# Reshaping a nanobody against a phosphatase-like domain

A histidine sits on a strand beside an alanine-rich helix, offering a binder both a ring to pack against and a hydrogen-bonding partner. It belongs to our target, the phosphatase-like domain of a beta-lactamase hydrolase-like protein from Alphaproteobacteria. All structures and binding effects here are computed, and none has been tested experimentally.

The target sequence: MEIRDVTPSFAVAPQIQPSDAAELAERGFVAVVCNRPDGEEAGQPGVAAMREAAETNGLAFHHIPVAGSQFPEGAVAAFRAIRRGTEGPLLAYCRTGTRSITLDTLANPDAIDPSERLMRAANAGYDLTNLSNKLI

The starting nanobody, 119 residues long: QVQLQESGGGLVQAGGSLRLSCAASGTISIILFDGWYRQAPGKQREWVAGILEDEQISYADFVKGRFTISRDNAKNTVFLQMNSLKPEDTAVYYCNRFIKIRGRIEDPWGKGTQVTVSS

Co-folded model of the target and the binder:
Amino acid sequence: MEIRDVTPSFAVAPQIQPSDAAELAERGFVAVVCNRPDGEEAGQPGVAAMREAAETNGLAFHHIPVAGSQFPEGAVAAFRAIRRGTEGPLLAYCRTGTRSITLDTLANPDAIDPSERLMRAANAGYDLTNLSNKLI
Amino acid sequence: QVQLQESGGGLVQAGGSLRLSCAASGTISIILFDGWYRQAPGKQREWVAGILEDEQISYADFVKGRFTISRDNAKNTVFLQMNSLKPEDTAVYYCNRFIKIRGRIEDPWGKGTQVTVSS
């Protein structure tokens, strides 16, 4: 499990497994967000299995599926609501973490400048500079 | 726990219309987001339309101008009016709601309703 810290309260990761839920809980996470649609690749854990594993370990679980490189306003708003409404560290995952950190950068739940958001993404290992003209 | 149930799907010819409903069970709660998604055979589930807590409405590019999302808070029901339907709109349509209940956020999904558009 490869966790990429973005802030003290927010991290992203590539695809995780149901068996990772216990370790996430031990690390102090309180919520997990899946940004992958089901059936994106062979062997991908389904959202039902991931939700059950997370909730069994006391983690809230949310599903905000984003396909491809498109980020609809509804998905961004849902992600913002979850990030702002969660008290404690939250992990978001997709295939590589890129969709998850892109949603957070667009959603801006922490109300910080675009340049700082891009820097935090870069420090977590994600180059989002192609978004610079879309950030507010 | 809130449950969502879609209805209104069916078989329709290209150019036709359908109105989908999504009824939520339980007491009325604070609604953060309402959304419609769809999944065609062999494809990934994709967002179609949404209503945000500030009543802002947004649509996916591929359905703008043909679909209208609305909500009746008194009946705890979300609607998707689908006009000018195309065979490409054939999919299972799901509703999803983000709600706040007793300080917790819940995001139930419906079980889906089939929409089939024949040419």
């Amino acid at each position: 499990m490869e966790i990429r810290d973005v802030t003290p309260s927010f991290a992203v990761a590539p695809q995780i497994q149901p068996s990772d839920a216990a370790e996430l809980a031990e690390r102090g996470f309180v919520a997990v967000v899946c940004n992958r649609p089901d059936g994106e690749e062979a062997g991908q854990p389904g959202v039902a299995a991931m939700r059950e594993a997370a909730e069994t370990n006391g983690l809230a679980f949310h599903h905000i599926p984003v396909a491809g490189s498109q980020f609809p306003e509804g998905a961004v708003a849902a992600f913002r609501a979850i990030r702002r409404g969660t008290e404690g560290p939250l992990l978001a995952y997709c295939r590589t973490g890129t969709r998850s950190i892109t949603l957070d950068t667009l959603a801006n739940p922490d109300a910080i400048d675009p340049s700082e958001r891009l820097m935090r993404a870069a420090n977590a290992g994600y180059d989002l500079t192609n978004l610079s003209n879309k950030l507010i | 726990q809130v449950q969502l149930q879609e209805s209104g799907g069916g078989l329709v010819q290209a150019g036709g219309s359908l109105r989908l409903s999504c009824a939520a069970s339980g007491t009325i709660s604070i609604i953060l987001f309402d959304g419609w998604y769809r999944q065609a055979p062999g494809k990934q589930r994709e967002w179609v339309a949404g209503i945000l807590e500030d009543e802002q409405i947004s649509y996916a590019d591929f359905v703008k101008g043909r679909f209208t999302i609305s909500r009746d808070n008194a009946k705890n029901t979300v609607f998707l009016q689908m006009n000018s339907l195309k065979p490409e709109d054939t999919a299972v349509y799901y509703c999803n709601r983000f709600i706040k209940i007793r300080g917790r956020i819940e995001d139930p999904w419906g079980k889906g309703t089939q929409v089939t558009v024949s040419s």

Numbering runs sequentially along each chain and follows no antibody scheme. At the start, the binder's CDR3 meets that histidine, His62, and nearby Ile82, while CDR1 and CDR2 lie against the target helix running from Glu73 to Gly85. Every swap is in the binder, and each mutant is compared with the parent sequence, the best design up to that point.

## Gln56Arg + Phe98Ile

What happens with arginine in CDR2 and a smaller hydrophobe in CDR3? Predicted affinity rises. Gln56 has no steady partner, whereas Arg56 forms a salt bridge with the target's Glu73. Ile98 keeps the phenylalanine's packing on target Ala78 and Ile82 but lets go of Ile64. The binder's Leu32 and Leu52 also gain contacts, with Ala81 and Glu73 respectively. Either swap could be responsible, and both enter the parent sequence.

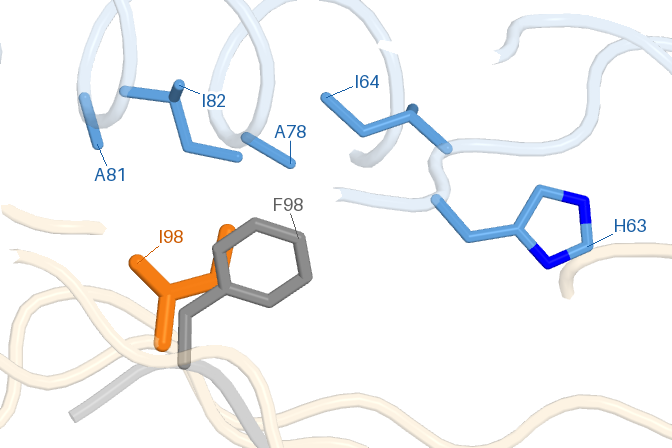
Phe98Ile near target Ala78, Ala81 and Ile82, with the old side chain gray, the new one orange and target residues blue. Dashes in these pictures mark polar contacts in a single prediction; a bond that most other predictions lack is treated as absent in the text.

## Leu32Ser

Does it matter if this CDR1 leucine becomes serine? Predicted affinity holds steady. Leu32 packs on the target's Ala81, which serine only grazes, so that contact seems to contribute little. The parent keeps leucine.

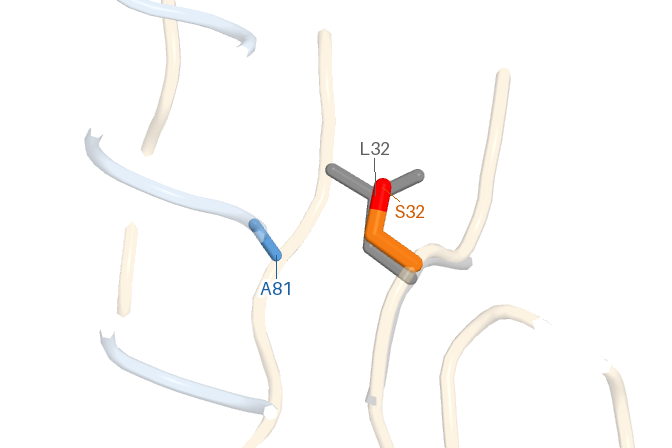
Leu32Ser beside target Ala81.

## Leu52Met + Ile98Asn

How do methionine in CDR2 and asparagine in CDR3 fare together? Predicted affinity falls sharply, and the complex cannot be modeled reliably. In the parent, Leu52 rests on target Glu73 and Ala77, and Ile98 on Ala78 and Ile82. A polar amide may suit that second, greasy patch poorly, though the methionine could share the blame.

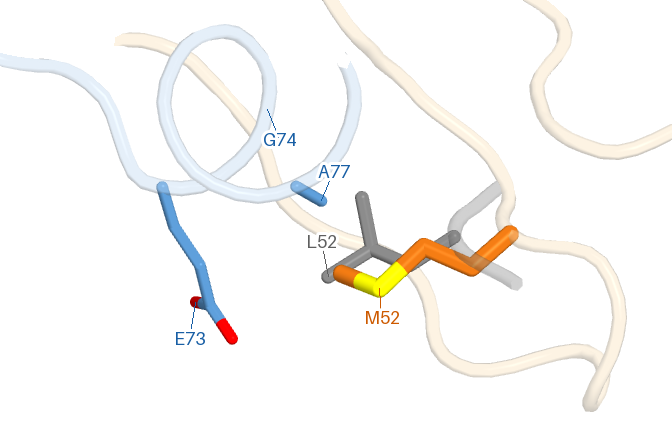
Leu52Met with target Glu73, Gly74 and Ala77.

## Ile105Thr

What does threonine do at CDR3 position 105? It lowers predicted affinity. Ile105 packs on the target's His62 and Gly85, and Thr105 trades that packing for a backbone hydrogen bond to His62. The bond apparently does not repay the lost nonpolar contact.

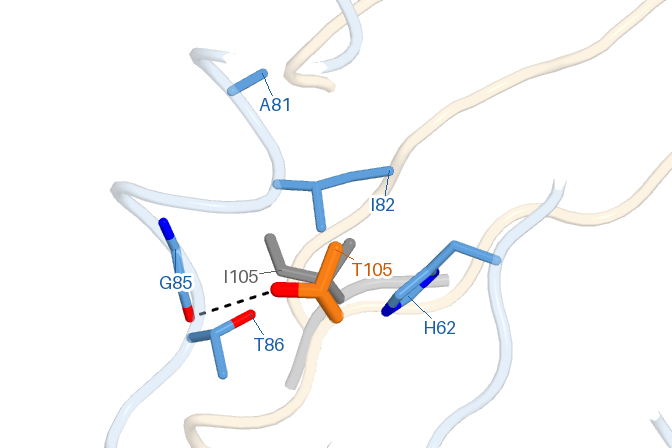
Ile105Thr among target His62, Ile82 and Gly85.

## Ile105Phe

And phenylalanine in the same place? Predicted affinity drops steeply, with no dependable binding arrangement. The ring is hydrophobic, but it may be too bulky for the space isoleucine occupies between the target's His62 and Gly85.

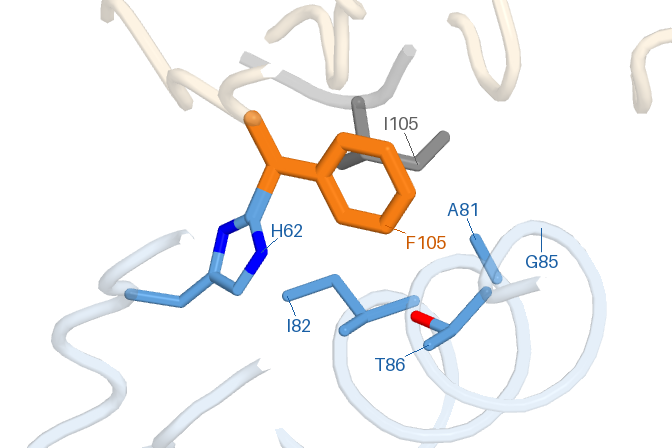
Ile105Phe among target His62, Ile82 and Gly85.

## Leu52Phe + Ile98Tyr

What comes of putting aromatic rings in both CDR2 and CDR3? The result is a large fall in predicted affinity and an uncertain pose. Both swaps add bulk against the target helix, which could crowd it. Yet the starting design accommodates phenylalanine at 98, so a ring there is not enough to explain the loss. The tyrosine hydroxyl or Phe52 may matter.

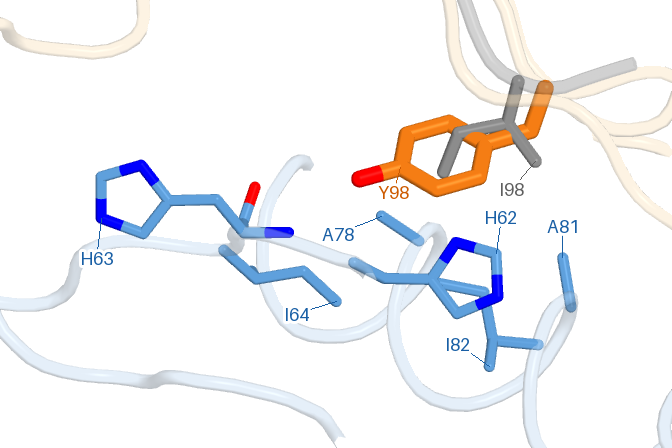
Ile98Tyr near target Ile64, Ala78 and Ile82.

## Ser58Gln

How does a longer polar side chain behave at this CDR2 position? Predicted affinity falls. Ser58 both packs on and hydrogen-bonds to the target's Glu73, while glutamine keeps only the packing. The binder's Leu52 loses its Glu73 contact too, suggesting that the extra length disturbs the local fit.

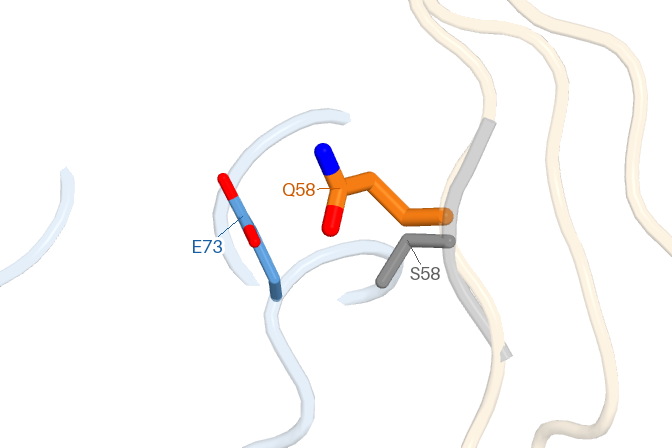
Ser58Gln beside target Glu73.

## Ile105Asn

What if position 105 carries asparagine? Predicted affinity falls a long way, and the model finds no convincing placement for the binder. Asparagine is no larger than isoleucine, so its polarity and different branching probably make it a poor partner for the surface at target His62 and Gly85.

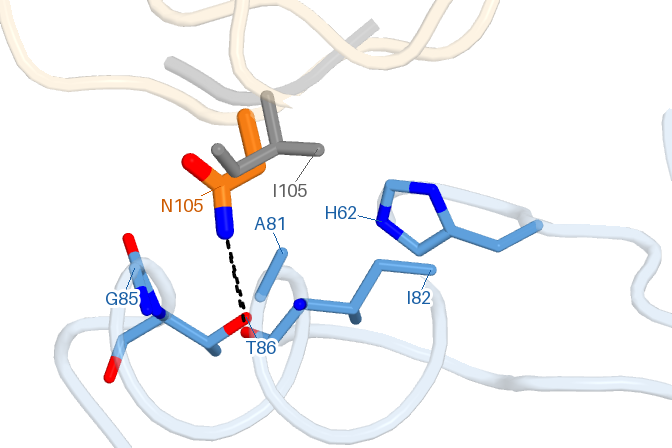
Ile105Asn among target His62, Ile82 and Gly85.

## Ile105Val

Does removing a single carbon from Ile105 make a difference? Predicted affinity rises sharply. Valine keeps the packing on target His62 and Gly85 and adds Ile82. Elsewhere, the binder's Phe33 shifts from Gly74 to Ala77, Trp47 shifts from Pro72 to Glu73, Ile98 gains Ala81, and Leu52 leaves Glu73.

The shorter side chain seems to let the whole binder settle differently against the helix. Threonine has nearly the same shape, which suggests that being nonpolar matters as well as being compact. Val105 joins the parent sequence.

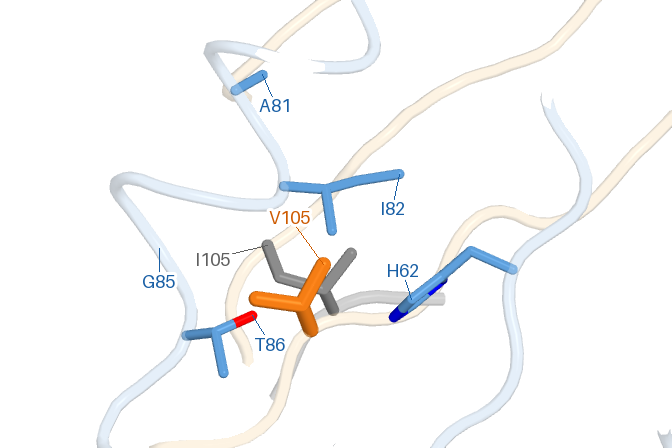
Ile105Val among target His62, Ile82 and Gly85.

## Ser58Met + Val105Gly

What follows from methionine at 58 and glycine at 105? Predicted affinity plunges, and no trustworthy complex emerges. Glycine has no side chain to pack on target His62, Ile82 and Gly85, and methionine cannot replace serine's hydrogen bond to Glu73. Either loss might account for the result.

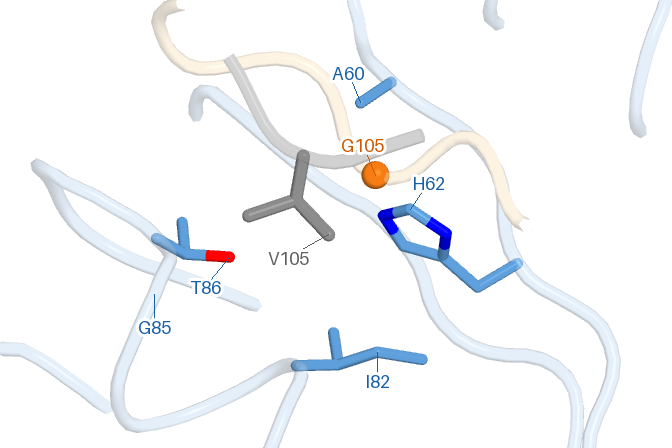
Val105Gly laid onto the parent's pose, near target His62, Ile82 and Gly85.

## Arg56Ile + Ser58Asn

How does CDR2 respond to isoleucine and asparagine at these positions? Predicted affinity goes down. Asn58 preserves the hydrogen bond to the target's Glu73, but Ile56 gives up the salt bridge and finds no steady partner. The binder's Glu53 gains a bridge to Arg80, while Phe33 loses Ala78. Losing the charge pair at Glu73 is a plausible cause, though this mutant does not isolate it.

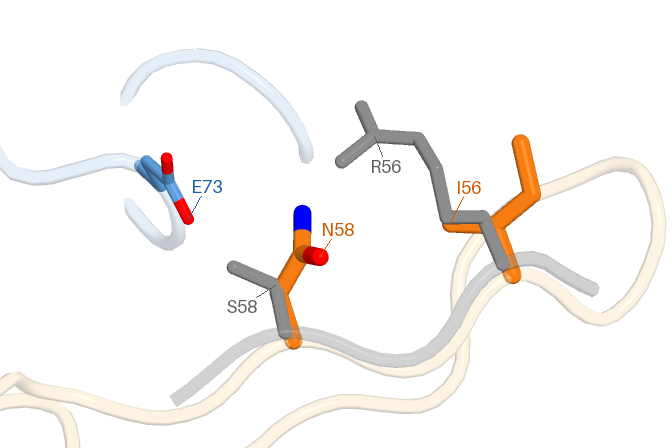
Arg56Ile + Ser58Asn beside target Glu73.

## Phe33Leu + Ile98Val

What is the effect of shrinking a hydrophobe in each of CDR1 and CDR3? Predicted affinity barely moves. Leu33 keeps target Ala77 but loses Ala78. Val98 only brushes Ala81 and Ile82, where isoleucine packs on both and on Ala78, and the binder's Leu52 slips off Ala77. The contacts do not explain why so much lost packing costs so little. Neither swap is kept.

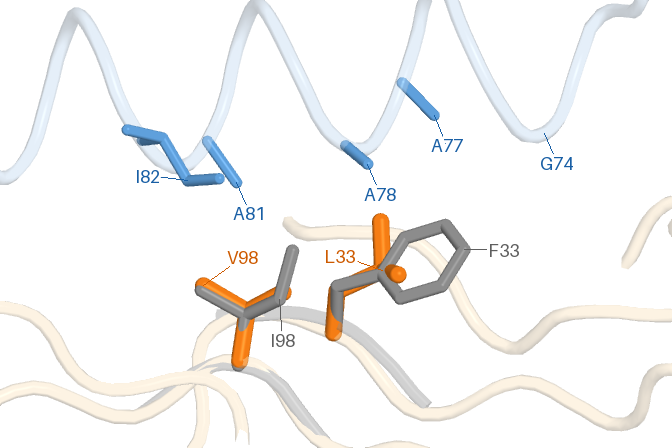
Phe33Leu + Ile98Val along target Ala77, Ala78, Ala81 and Ile82.

## Leu52Asp

What happens when this CDR2 leucine becomes an acid? Predicted affinity rises. Leucine packs on the target's Ala77, whereas aspartate sits only at the fringe of Ala77 and Arg80, and the binder's Ser58 loses its hydrogen bond to Glu73. These contacts do not account for the gain. A negative charge near Arg80 may help at a distance, although no salt bridge to it appears. Asp52 is carried into the parent sequence.

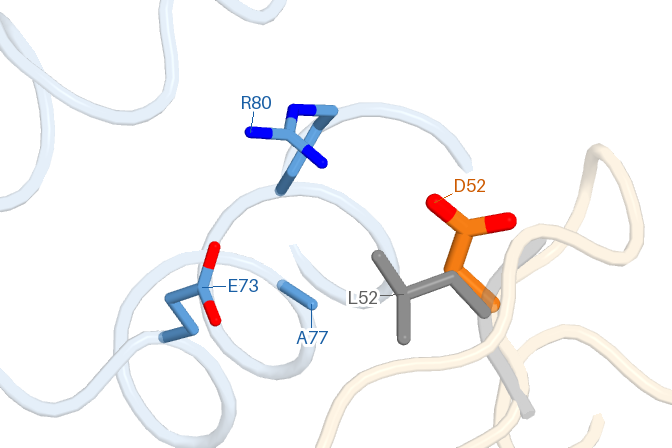
Leu52Asp near target Glu73, Ala77 and Arg80.

## Glu106Tyr

Does exchanging this CDR3 acid for an aromatic ring matter? Predicted affinity is essentially unchanged. Both side chains merely skim the target's His62, so the position probably has little say in binding. Glu106 stays.

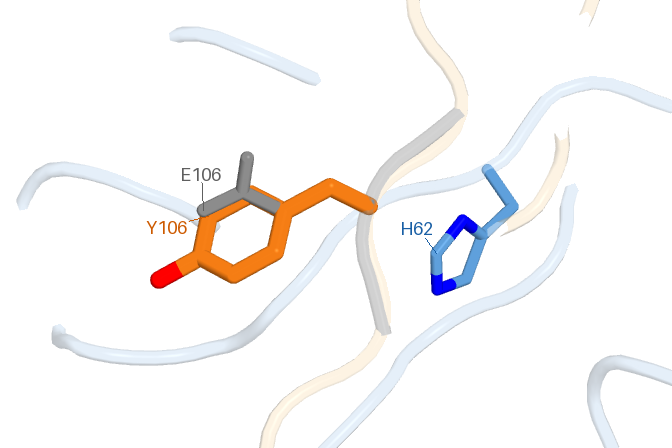
Glu106Tyr beside target His62.

## Ile98Glu + Gly103Leu

How does CDR3 take to glutamate at 98 and leucine at 103? Predicted affinity falls steeply, and the binder has no reliable pose. Ile98 lies against target Ala78, Ala81 and Ile82, a nonpolar patch with nothing to offset a negative charge. Gly103 has only glancing contact with the target's Glu87, but replacing it could restrict the loop's shape. The two effects cannot be separated here.

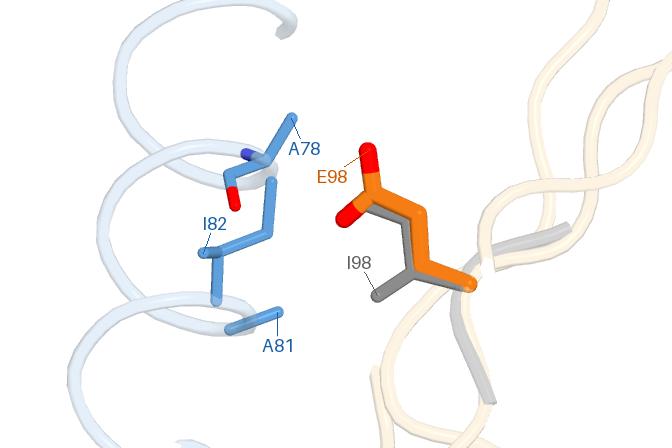
Ile98Glu laid onto the parent's pose, near target Ala78, Ala81 and Ile82.

## Glu53Asp

What about shortening the acid at CDR2 position 53? Predicted affinity stays level. Glu53 hardly reaches the target's Arg84, while Asp53 forms salt bridges with both Arg80 and Arg84. Surface charge pairs compete with water, which may be why these bring no clear gain. The parent retains glutamate.

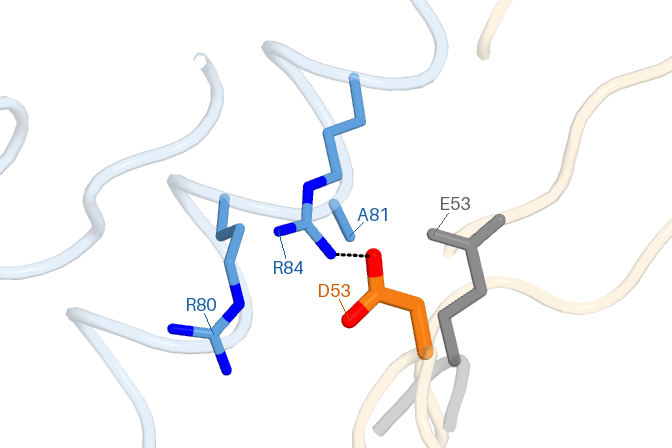
Glu53Asp near target Arg80 and Arg84.

## Phe33Tyr

What does a hydroxyl on this CDR1 ring do? It leaves predicted affinity about where it was. Tyrosine holds on to the target's Ala77 but loses Ala78, just as leucine does at this position, so that second contact appears dispensable. Phe33 remains.

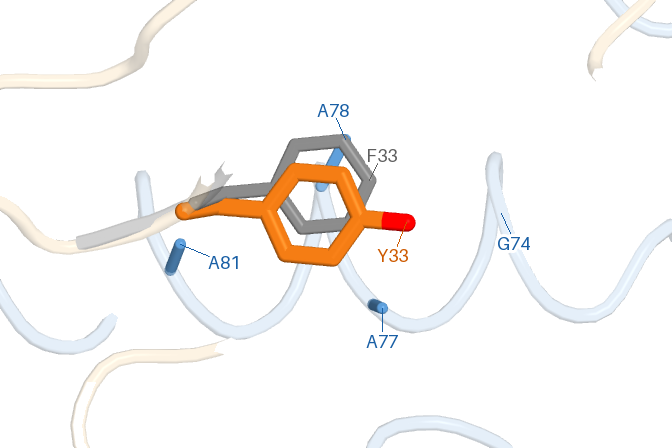
Phe33Tyr beside target Ala77 and Ala78.

## Leu32Tyr

And tyrosine one position earlier? Predicted affinity falls. Tyr32 keeps leucine's packing on target Ala81 and reaches Gly85 as well, but the binder's Lys100 stops packing on Glu87. The larger ring may nudge CDR3 aside, costing more than the new contact brings. The parent keeps Leu32.

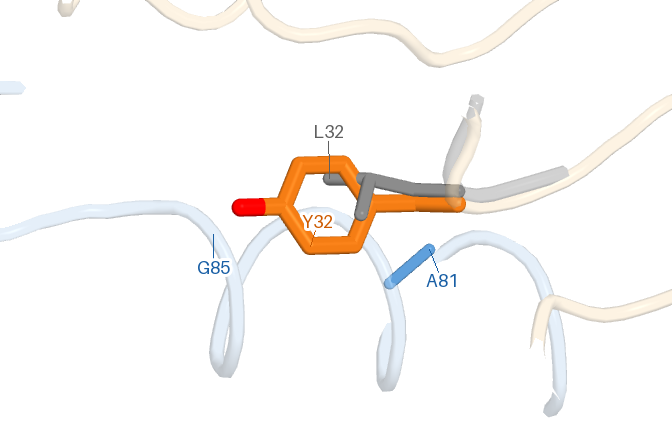
Leu32Tyr beside target Ala81 and Gly85.

## The resulting nanobody

The best design carries Leu52Asp + Gln56Arg + Phe98Ile + Ile105Val. Its predicted affinity is far above that of the start, and its interface is modeled with confidence.

The final sequence: QVQLQESGGGLVQAGGSLRLSCAASGTISIILFDGWYRQAPGKQREWVAGIDEDERISYADFVKGRFTISRDNAKNTVFLQMNSLKPEDTAVYYCNRIIKIRGRVEDPWGKGTQVTVSS

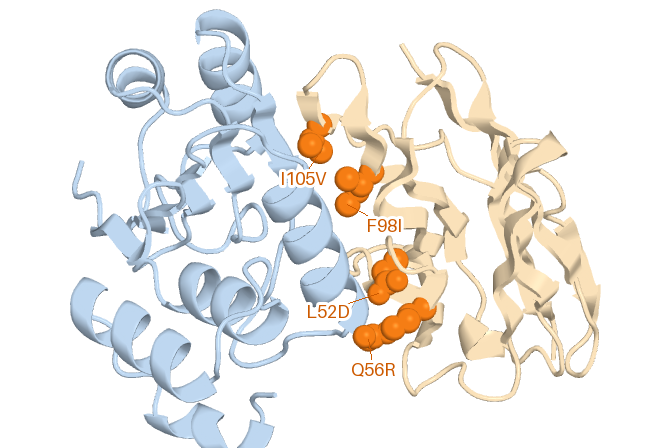
The final complex, with the target pale blue, the binder pale orange and the side chains that differ from the start as orange spheres.

## What this target wants

The predictions favor a compact, nonpolar CDR3 core. Binder position 105 packs on target His62, Ile82 and Gly85, and valine suits it best among the residues tried. Isoleucine does less well, while threonine, asparagine and phenylalanine all lower predicted affinity further. Position 98 appears to need a hydrophobe against Ala78, Ala81 and Ile82. Every mutant with a polar or charged group there fares much worse, though each also carries a second swap.

Polar contacts ring this core in the final model. The binder's Asp107 hydrogen-bonds to His62 and its Arg104 to the backbone of Gly58, while Lys100 pairs with Glu87 and Asp54 with Arg84. None of these binder positions is varied here, so their worth is unknown.

In CDR2, the predictions favor aspartate over leucine at 52 and serine over glutamine at 58, where the side chain joins framework Trp47 against target Glu73. Arg56 may help, but it is never tested alone, and its salt bridge is not among the final model's main contacts. Positions 33, 53 and 106 tolerate the swaps tried, and position 32 accepts serine.

The things to avoid are polarity or bulk at 105, probably polarity at 98, and a large ring at 32. Extra contacts are no guarantee of progress, and the predictions reward a snug fit between His62 and the helix most of all.